The target is a DUF1499 domain-containing protein.

Target sequence: MISGFLKPIGIFDGKFYPCPNTPNCVSTQATDEKHKIDPIQYSGSLSEAKKNMLKIINSLKRSKIITDKEKYIHVEFRTATFKFVDDVEFLFNDKEKIIHFRSRARLGYSDMGVNRKRMNNIKNMYANF

Starting minibinder sequence: QSPELIRLAEAFYDRYMQEREASGGPPPPPDDEAFERAMLRAFSEEVGISEEALERFFDRAAQ

Predicted structure:
């Protein structure tokens, strides 16, 4: 299946764009069970949280940081052979000490839960800081 | 670059994933290169283009 609409990347009015109506997307800002996922909680400074997340991202295979701003990171992850791209965005809320994120595939309909598994892996790695 | 080959790869990917889900296959681990290599081999057989040539094509398409 070819997606007829690609959702943009970035922050609009303090929020990620919503997940498309396909199961290959998860978002901490989604409210429906198919797309919803819990955010990462952190302690300490925003600077430390940013450094920890960047260290995790840089340790993962085929990651490329596209945008690195004070409270926002956009990363592309490429698959090994077909080079399809998944976009992962992080938004840091330092008042609440949480990291919001959204992970979605650019193409296709189903990812068999790979986007959710990637984010759960990142959450686990972050918990070990 | 061939736009038709890209569209074939996208359609193949969706079909391959749908068939695996329908057969009750487990989700692949994140970053599972063996799973993706098997998928590339199956695509190679379907389109009659070697795995090596397909890898070069996808590398160029990704920049």
């Amino acid at each position: 299946m070819i997606s007829g609409f690609l959702k943009p990347i970035g922050i609009f009015d303090g929020k990620f764009y919503p997940c498309p109506n396909t199961p290959n997307c998860v978002s901490t800002q989604a409210t429906d069970e198919k797309h919803k996922i819990d955010p990462i909680q952190y302690s300490g400074s925003l600077s430390e949280a940013k450094k920890n997340m960047l260290k995790i991202i840089n340790s993962l295979k085929r990651s490329k940081i596209i945008t690195d701003k004070e409270k926002y990171i956009h990363v592309e992850f490429r698959t090994a052979t077909f080079k399809f791209v998944d976009d992962v965005e992080f938004l840091f809320n330092d008042k609440e000490k949480i990291i919001h994120f959204r992970s979605r595939a650019r193409l296709g309909y189903s990812d068999m839960g790979v986007n959710r598994k990637r984010m759960n892996n990142i959450k686990n790695m972050y918990a070990n800081f | 670059q061939s736009p038709e080959l890209i569209r074939l790869a996208e359609a193949f990917y969706d079909r391959y994933m749908q068939e695996r889900e329908a057969s009750g296959g487990p989700p692949p681990p994140p970053d599972d290169e063996a799973f993706e290599r098997a998928m590339l081999r199956a695509f190679s057989e379907e389109v009659g283009i070697s795995e090596e040539a397909l890898e070069r094509f996808f590398d160029r398409a990704a920049q």

Every binding outcome here was computed from the interface of a predicted structure, and nothing was measured.

## Mutant 1

Changing binder aspartate 14 to tyrosine and proline 30 to glutamine left predicted affinity about the same. In helix 1, Tyr14 rested against target Tyr109 but gave up the hydrogen bond to its backbone. In the following loop, Gln30 only grazed the target, where proline had packed against Lys117 and Arg118. The starting design remained the current lead.

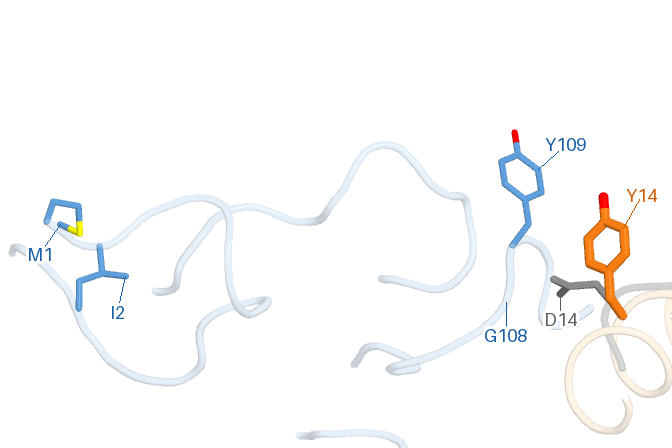
Aspartate 14 (gray) to tyrosine (orange), with target Met1, Ile2, Gly108 and Tyr109 in blue. These views use one predicted model apiece and draw its polar contacts as dashes; some don't hold up in repeat predictions, and the text doesn't count them.

## Mutant 2

Mutating leucine 40 to glutamine, in helix 2, made no clear difference to predicted affinity. Glutamine lay against target Thr81 and Phe82 as leucine had, suggesting that this spot tolerates a polar side chain of similar size. The mutation was not kept.

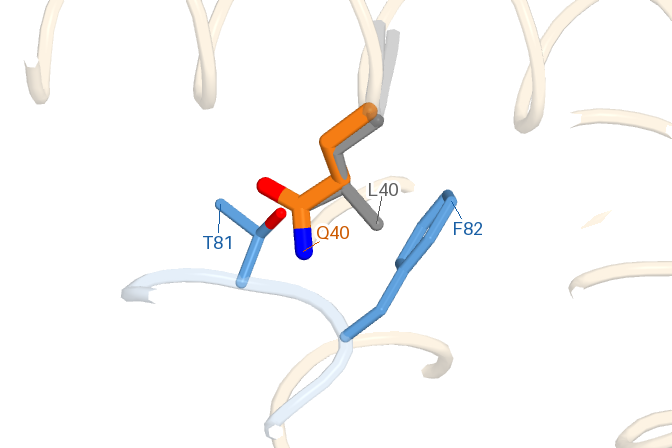
Leucine 40 to glutamine, beside target Thr81 and Phe82.

## Mutant 3

With glutamate 33 to lysine and alanine 62 to leucine, predicted affinity fell. Glu33 in helix 2 had formed salt bridges with target Lys61 and Arg62, while Ala62 in helix 3 had touched target Lys83. The mutant could not be placed reliably, so charge repulsion and crowding are only possible explanations.

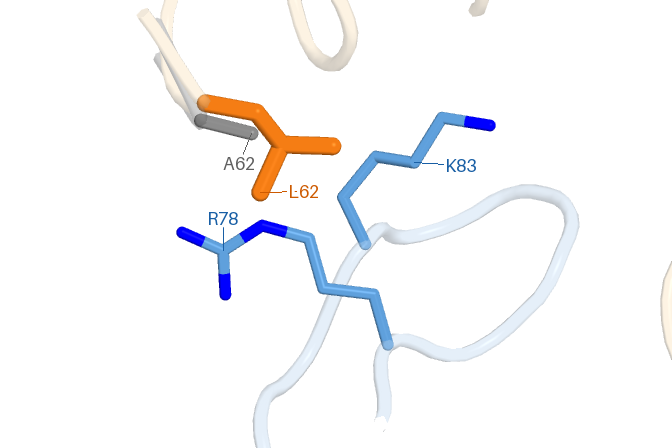
Alanine 62 to leucine, overlaid on the earlier pose, near target Arg78 and Lys83.

## Mutant 4

Shortening glutamate 36 to aspartate, in helix 2, increased predicted affinity. Glutamate had hydrogen-bonded to target Thr81. Aspartate kept the bond made by its own backbone, while its side chain bonded to the backbone of target Ala80 instead. The shorter reach may seat the carboxylate better against this loop. This mutant became the current lead.

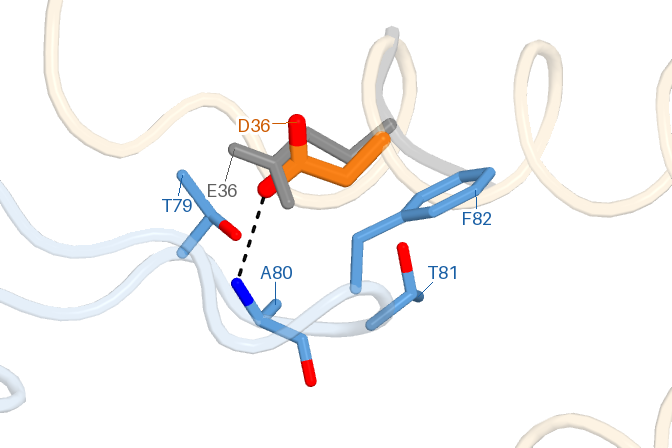
Glutamate 36 to aspartate, with target Thr79, Ala80, Thr81 and Phe82.

## Mutant 5

Glycine 25 to leucine was paired with aspartate 36 to alanine, and predicted affinity fell sharply. No dependable binding mode emerged. Alanine cannot make the side-chain hydrogen bond to target Ala80, but replacing a flexible loop glycine, which had only brushed target Met112, may also have contributed.

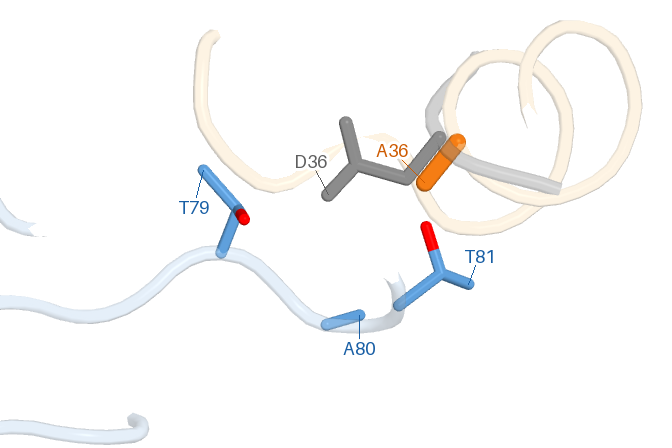
Aspartate 36 to alanine, overlaid on the earlier pose, near target Thr79, Ala80 and Thr81.

## Mutant 6

On changing alanine 9 to valine, in helix 1, predicted affinity rose. Alanine had reached only target Phe82, whereas valine also met Ile2 and Phe84, probably filling a hydrophobic hollow. Binder Ile6 and Phe58 gained contacts with target Met1 and Ile2, respectively, and binder Tyr13 gained a hydrogen bond to the backbone of target Ser110. Val9 joined Asp36 in the current lead.

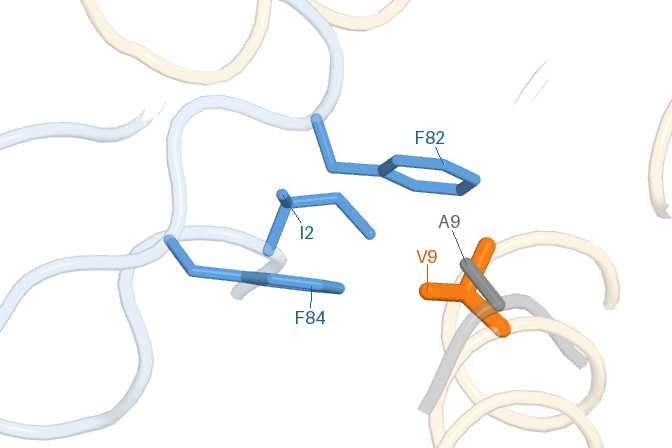
Alanine 9 to valine, among target Ile2, Phe82 and Phe84.

## Mutant 7

Together, aspartate 14 to glutamate and valine 47 to threonine decreased predicted affinity. Glu14 kept the hydrogen bond to the backbone of target Tyr109 and added contact with Gly108, but binder Tyr13 lost its bond to target Ser110. Position 47 in helix 2 had no stable target contact before or after, so any effect there was presumably indirect.

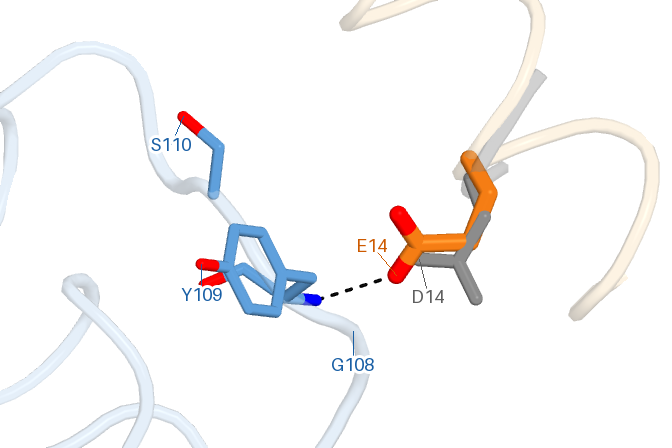
Aspartate 14 to glutamate, beside target Gly108, Tyr109 and Ser110.

## Mutant 8

Mutating aspartate 59 to glycine, in helix 3, caused a large decrease in predicted affinity. A salt bridge with target Lys83 dwindled to a glancing contact. Losing that charge pair is the likely cause, though glycine can also destabilize a helix.

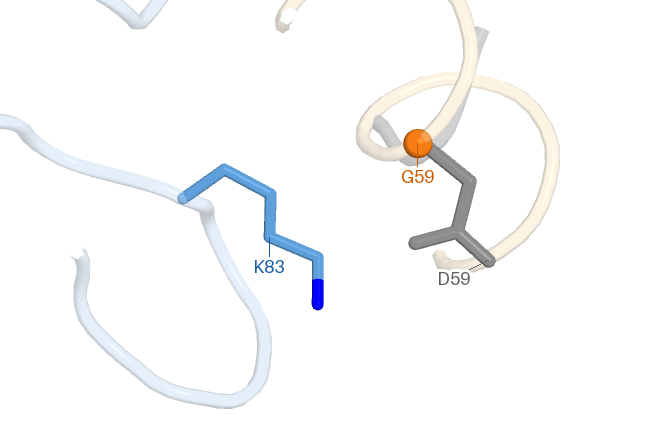
Aspartate 59 to glycine, next to target Lys83.

## Mutant 9

When aspartate 14 to glutamate came with glutamate 21 to lysine, both in helix 1, predicted affinity fell. Glu21 had hydrogen-bonded to target Ser110 and packed against Met112, while lysine lost the bond and scarcely reached the methionine. The changes around binder Glu14 and Tyr13 matched those in mutant 7, so either mutation could be responsible.

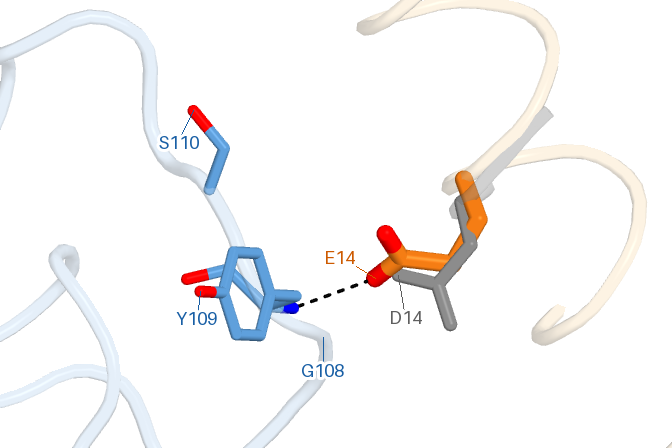
Aspartate 14 to glutamate, with target Gly108, Tyr109 and Ser110.

## Mutant 10

Combining glutamate 21 to lysine with methionine 39 to alanine made predicted affinity fall steeply. Lys21 touched target Met112 but made no bond to Ser110. Ala39 in helix 2 still met target Phe82, though with far less nonpolar surface to offer. Binder Val9 and Tyr13 also lost contacts, hinting at a wider loosening.

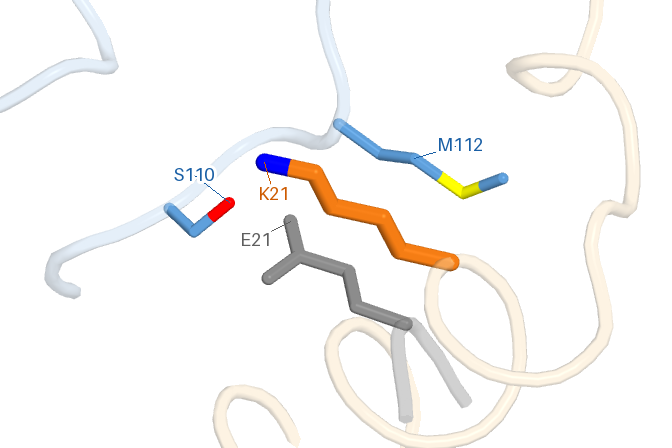
Glutamate 21 to lysine, near target Ser110 and Met112.

## Mutant 11

With proline 27 to leucine and aspartate 36 to arginine, predicted affinity decreased greatly. The binder no longer settled into a reliable position. Loop residue Pro27 had leaned on target Met112, and Asp36 had bonded to target Ala80 and Thr81. A long, positive arginine probably suits that site poorly, although its effect was not isolated.

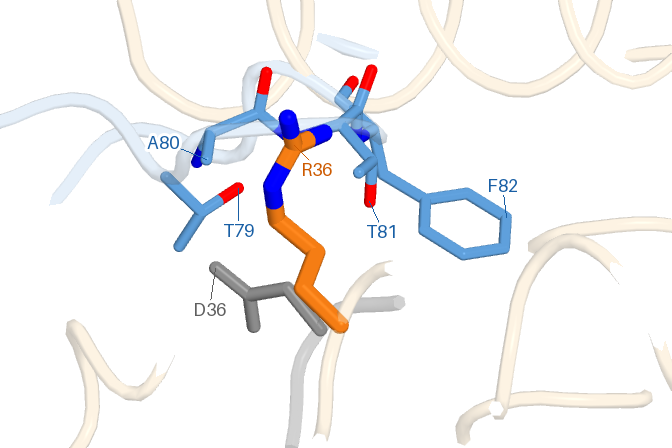
Aspartate 36 to arginine, overlaid on the earlier pose, with target Thr79 through Phe82.

## Mutant 12

Reverting valine 9 to alanine while changing glutamate 21 to methionine decreased predicted affinity. Ala9 kept target Phe82 but lost Ile2 and Phe84, and the neighboring contacts gained with valine disappeared. Met21 lay against target Ser110 and Met112 without glutamate's hydrogen bond. Both losses may have mattered.

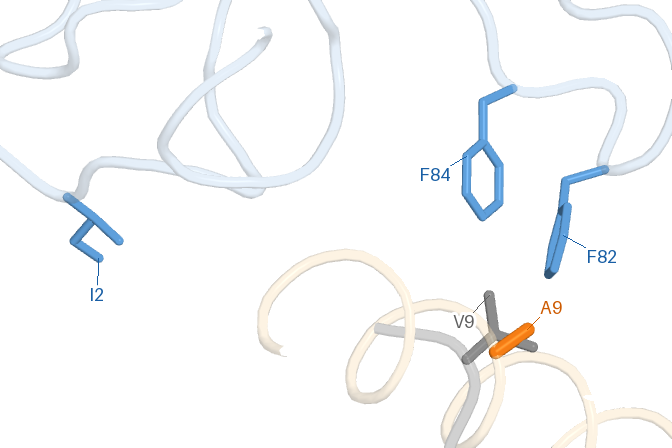
Valine 9 to alanine, among target Ile2, Phe82 and Phe84.

## Mutant 13

The single mutation aspartate 36 to asparagine brought a steep fall in predicted affinity. Where aspartate had held target Ala80 and Thr81, the mutant gave no trustworthy arrangement. Asparagine is nearly the same size but neutral, which suggests that this loop needs the charged carboxylate shared by aspartate and glutamate.

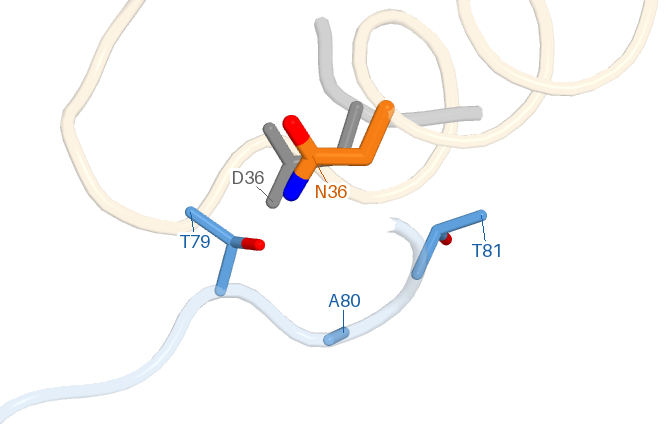
Aspartate 36 to asparagine, overlaid on the earlier pose, beside target Thr79, Ala80 and Thr81.

## Mutant 14

Enlarging tyrosine 13 to tryptophan, in helix 1, sharply decreased predicted affinity. Tryptophan kept the contact with target Phe84 and the bond to the Ser110 backbone, but lost Leu107 and Gly108. Binder Val9 and Met17 parted from target Ile2 and Asp111, respectively. Although binder Glu10 picked up target Gly108, the larger ring seems to have disturbed the surrounding fit.

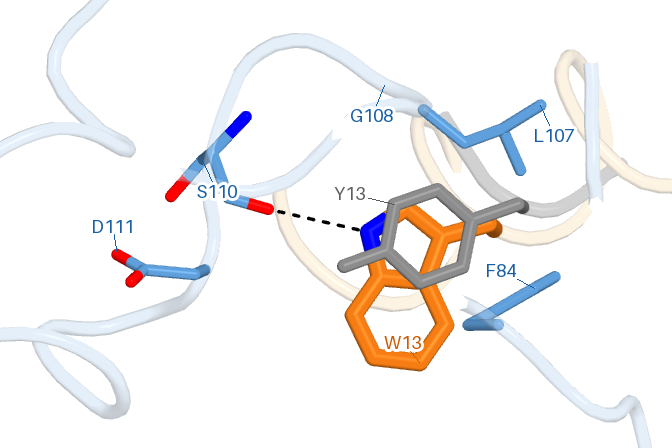
Tyrosine 13 to tryptophan, with target Phe84, Leu107, Gly108, Ser110 and Asp111.

## Mutant 15

After the change of tyrosine 13 to valine, predicted affinity fell far below that of the current lead. Valine reached only target Phe84, and binder Ile6, Val9 and Met17 also lost contacts. Taken with the tryptophan result, this suggests that the site depends on tyrosine's particular size and shape.

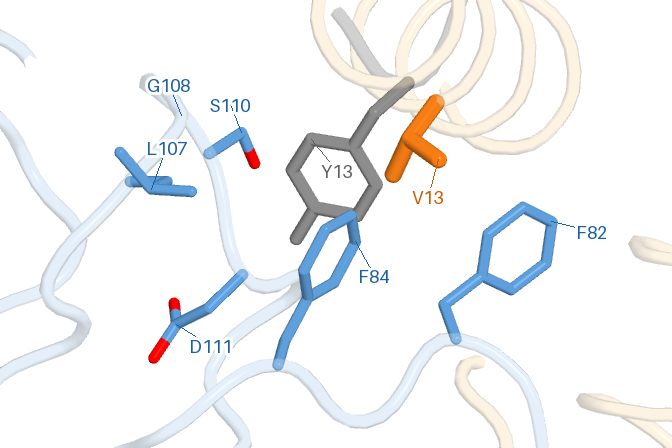
Tyrosine 13 to valine, with target Phe82, Phe84, Leu107, Gly108, Ser110 and Asp111.

## Mutant 16

Aspartate 31 to methionine, together with methionine 39 to alanine, greatly decreased predicted affinity. The binder's placement became uncertain. Loop residue Asp31 had touched target Lys61 and formed a salt bridge with Arg62, which methionine cannot do, while binder Met39 had covered target Phe82. Ala39 also appeared in mutant 10, but neither pair isolated its effect.

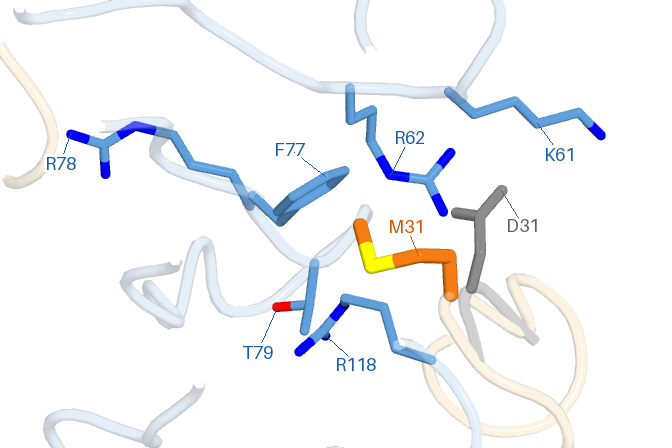
Aspartate 31 to methionine, overlaid on the earlier pose, near target Lys61, Arg62, Phe77, Arg78, Thr79 and Arg118.

## Mutant 17

With aspartate 14 to glutamate and proline 29 to asparagine, predicted affinity rose. In the binder's loop, Asn29 hydrogen-bonded to target Lys117, which proline had only skimmed, and binder Glu33 regained a salt bridge with target Lys61. Glu14 lost the bond to target Tyr109, and binder Tyr13 lost its bond to target Ser110. Since Glu14 had accompanied earlier decreases, Asn29 is the likelier source of the gain, though it was not tested alone. Both mutations entered the current lead.

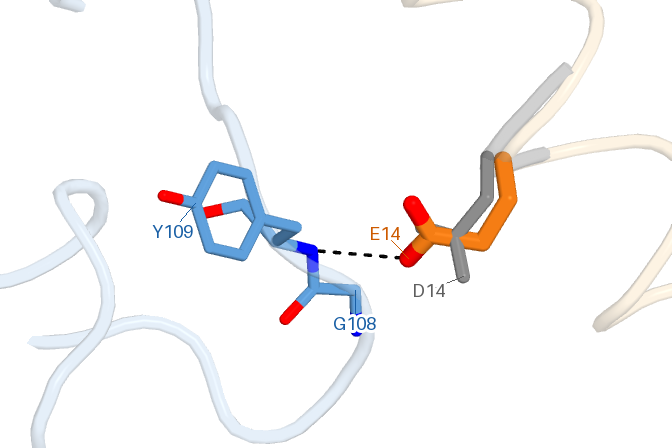
Aspartate 14 to glutamate, beside target Gly108 and Tyr109.

## Mutant 18

Reverting valine 9 to alanine, this time alone, made predicted affinity fall sharply. Alanine again held only target Phe82, giving up Ile2 and Phe84. This supports the idea that valine's extra methyl groups fill useful hydrophobic space, and Val9 stayed.

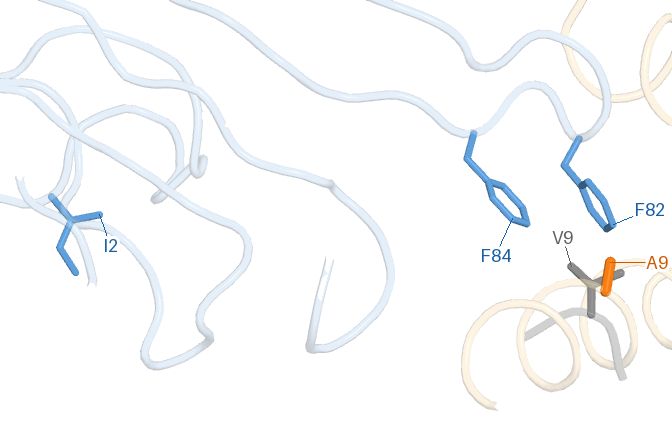
Valine 9 to alanine, with target Ile2, Phe82 and Phe84.

## What the predictions favor

The best design was mutant 17, whose predicted affinity was far above that of the start, with a confidently modelled interface. It carried alanine 9 to valine, aspartate 14 to glutamate, proline 29 to asparagine and glutamate 36 to aspartate.

Final sequence: QSPELIRLVEAFYERYMQEREASGGPPPNPDDEAFDRAMLRAFSEEVGISEEALERFFDRAAQ

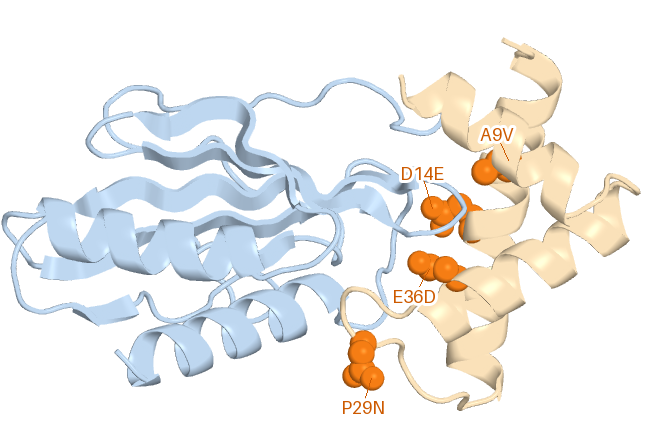
The final complex, with the target pale blue, the binder pale orange and side chains that differ from the start as orange spheres.

The predictions favor a closely fitted hydrophobic center over target Ile2, Phe82 and Phe84. On the binder, that means valine at position 9 and tyrosine at 13, supported by Met39, Phe43 and Phe58. Position 40 can take leucine or glutamine.

Around that center, they favor acidic binder residues: a short aspartate at 36 for the backbone of target Ala80, and aspartate at 59 for target Lys83. With less certainty, because the evidence came from paired mutations, they also favor Asp31 and Glu33 facing target Lys61 and Arg62, Glu21 bonding to target Ser110, and Asn29 bonding to target Lys117.

The changes to avoid, by these predictions, are shrinking Val9, swapping Tyr13 for a larger or much smaller side chain, and removing the carboxylate at 36 or 59. Trimming Met39 and putting lysine at 21 or 33 are probably unfavorable too.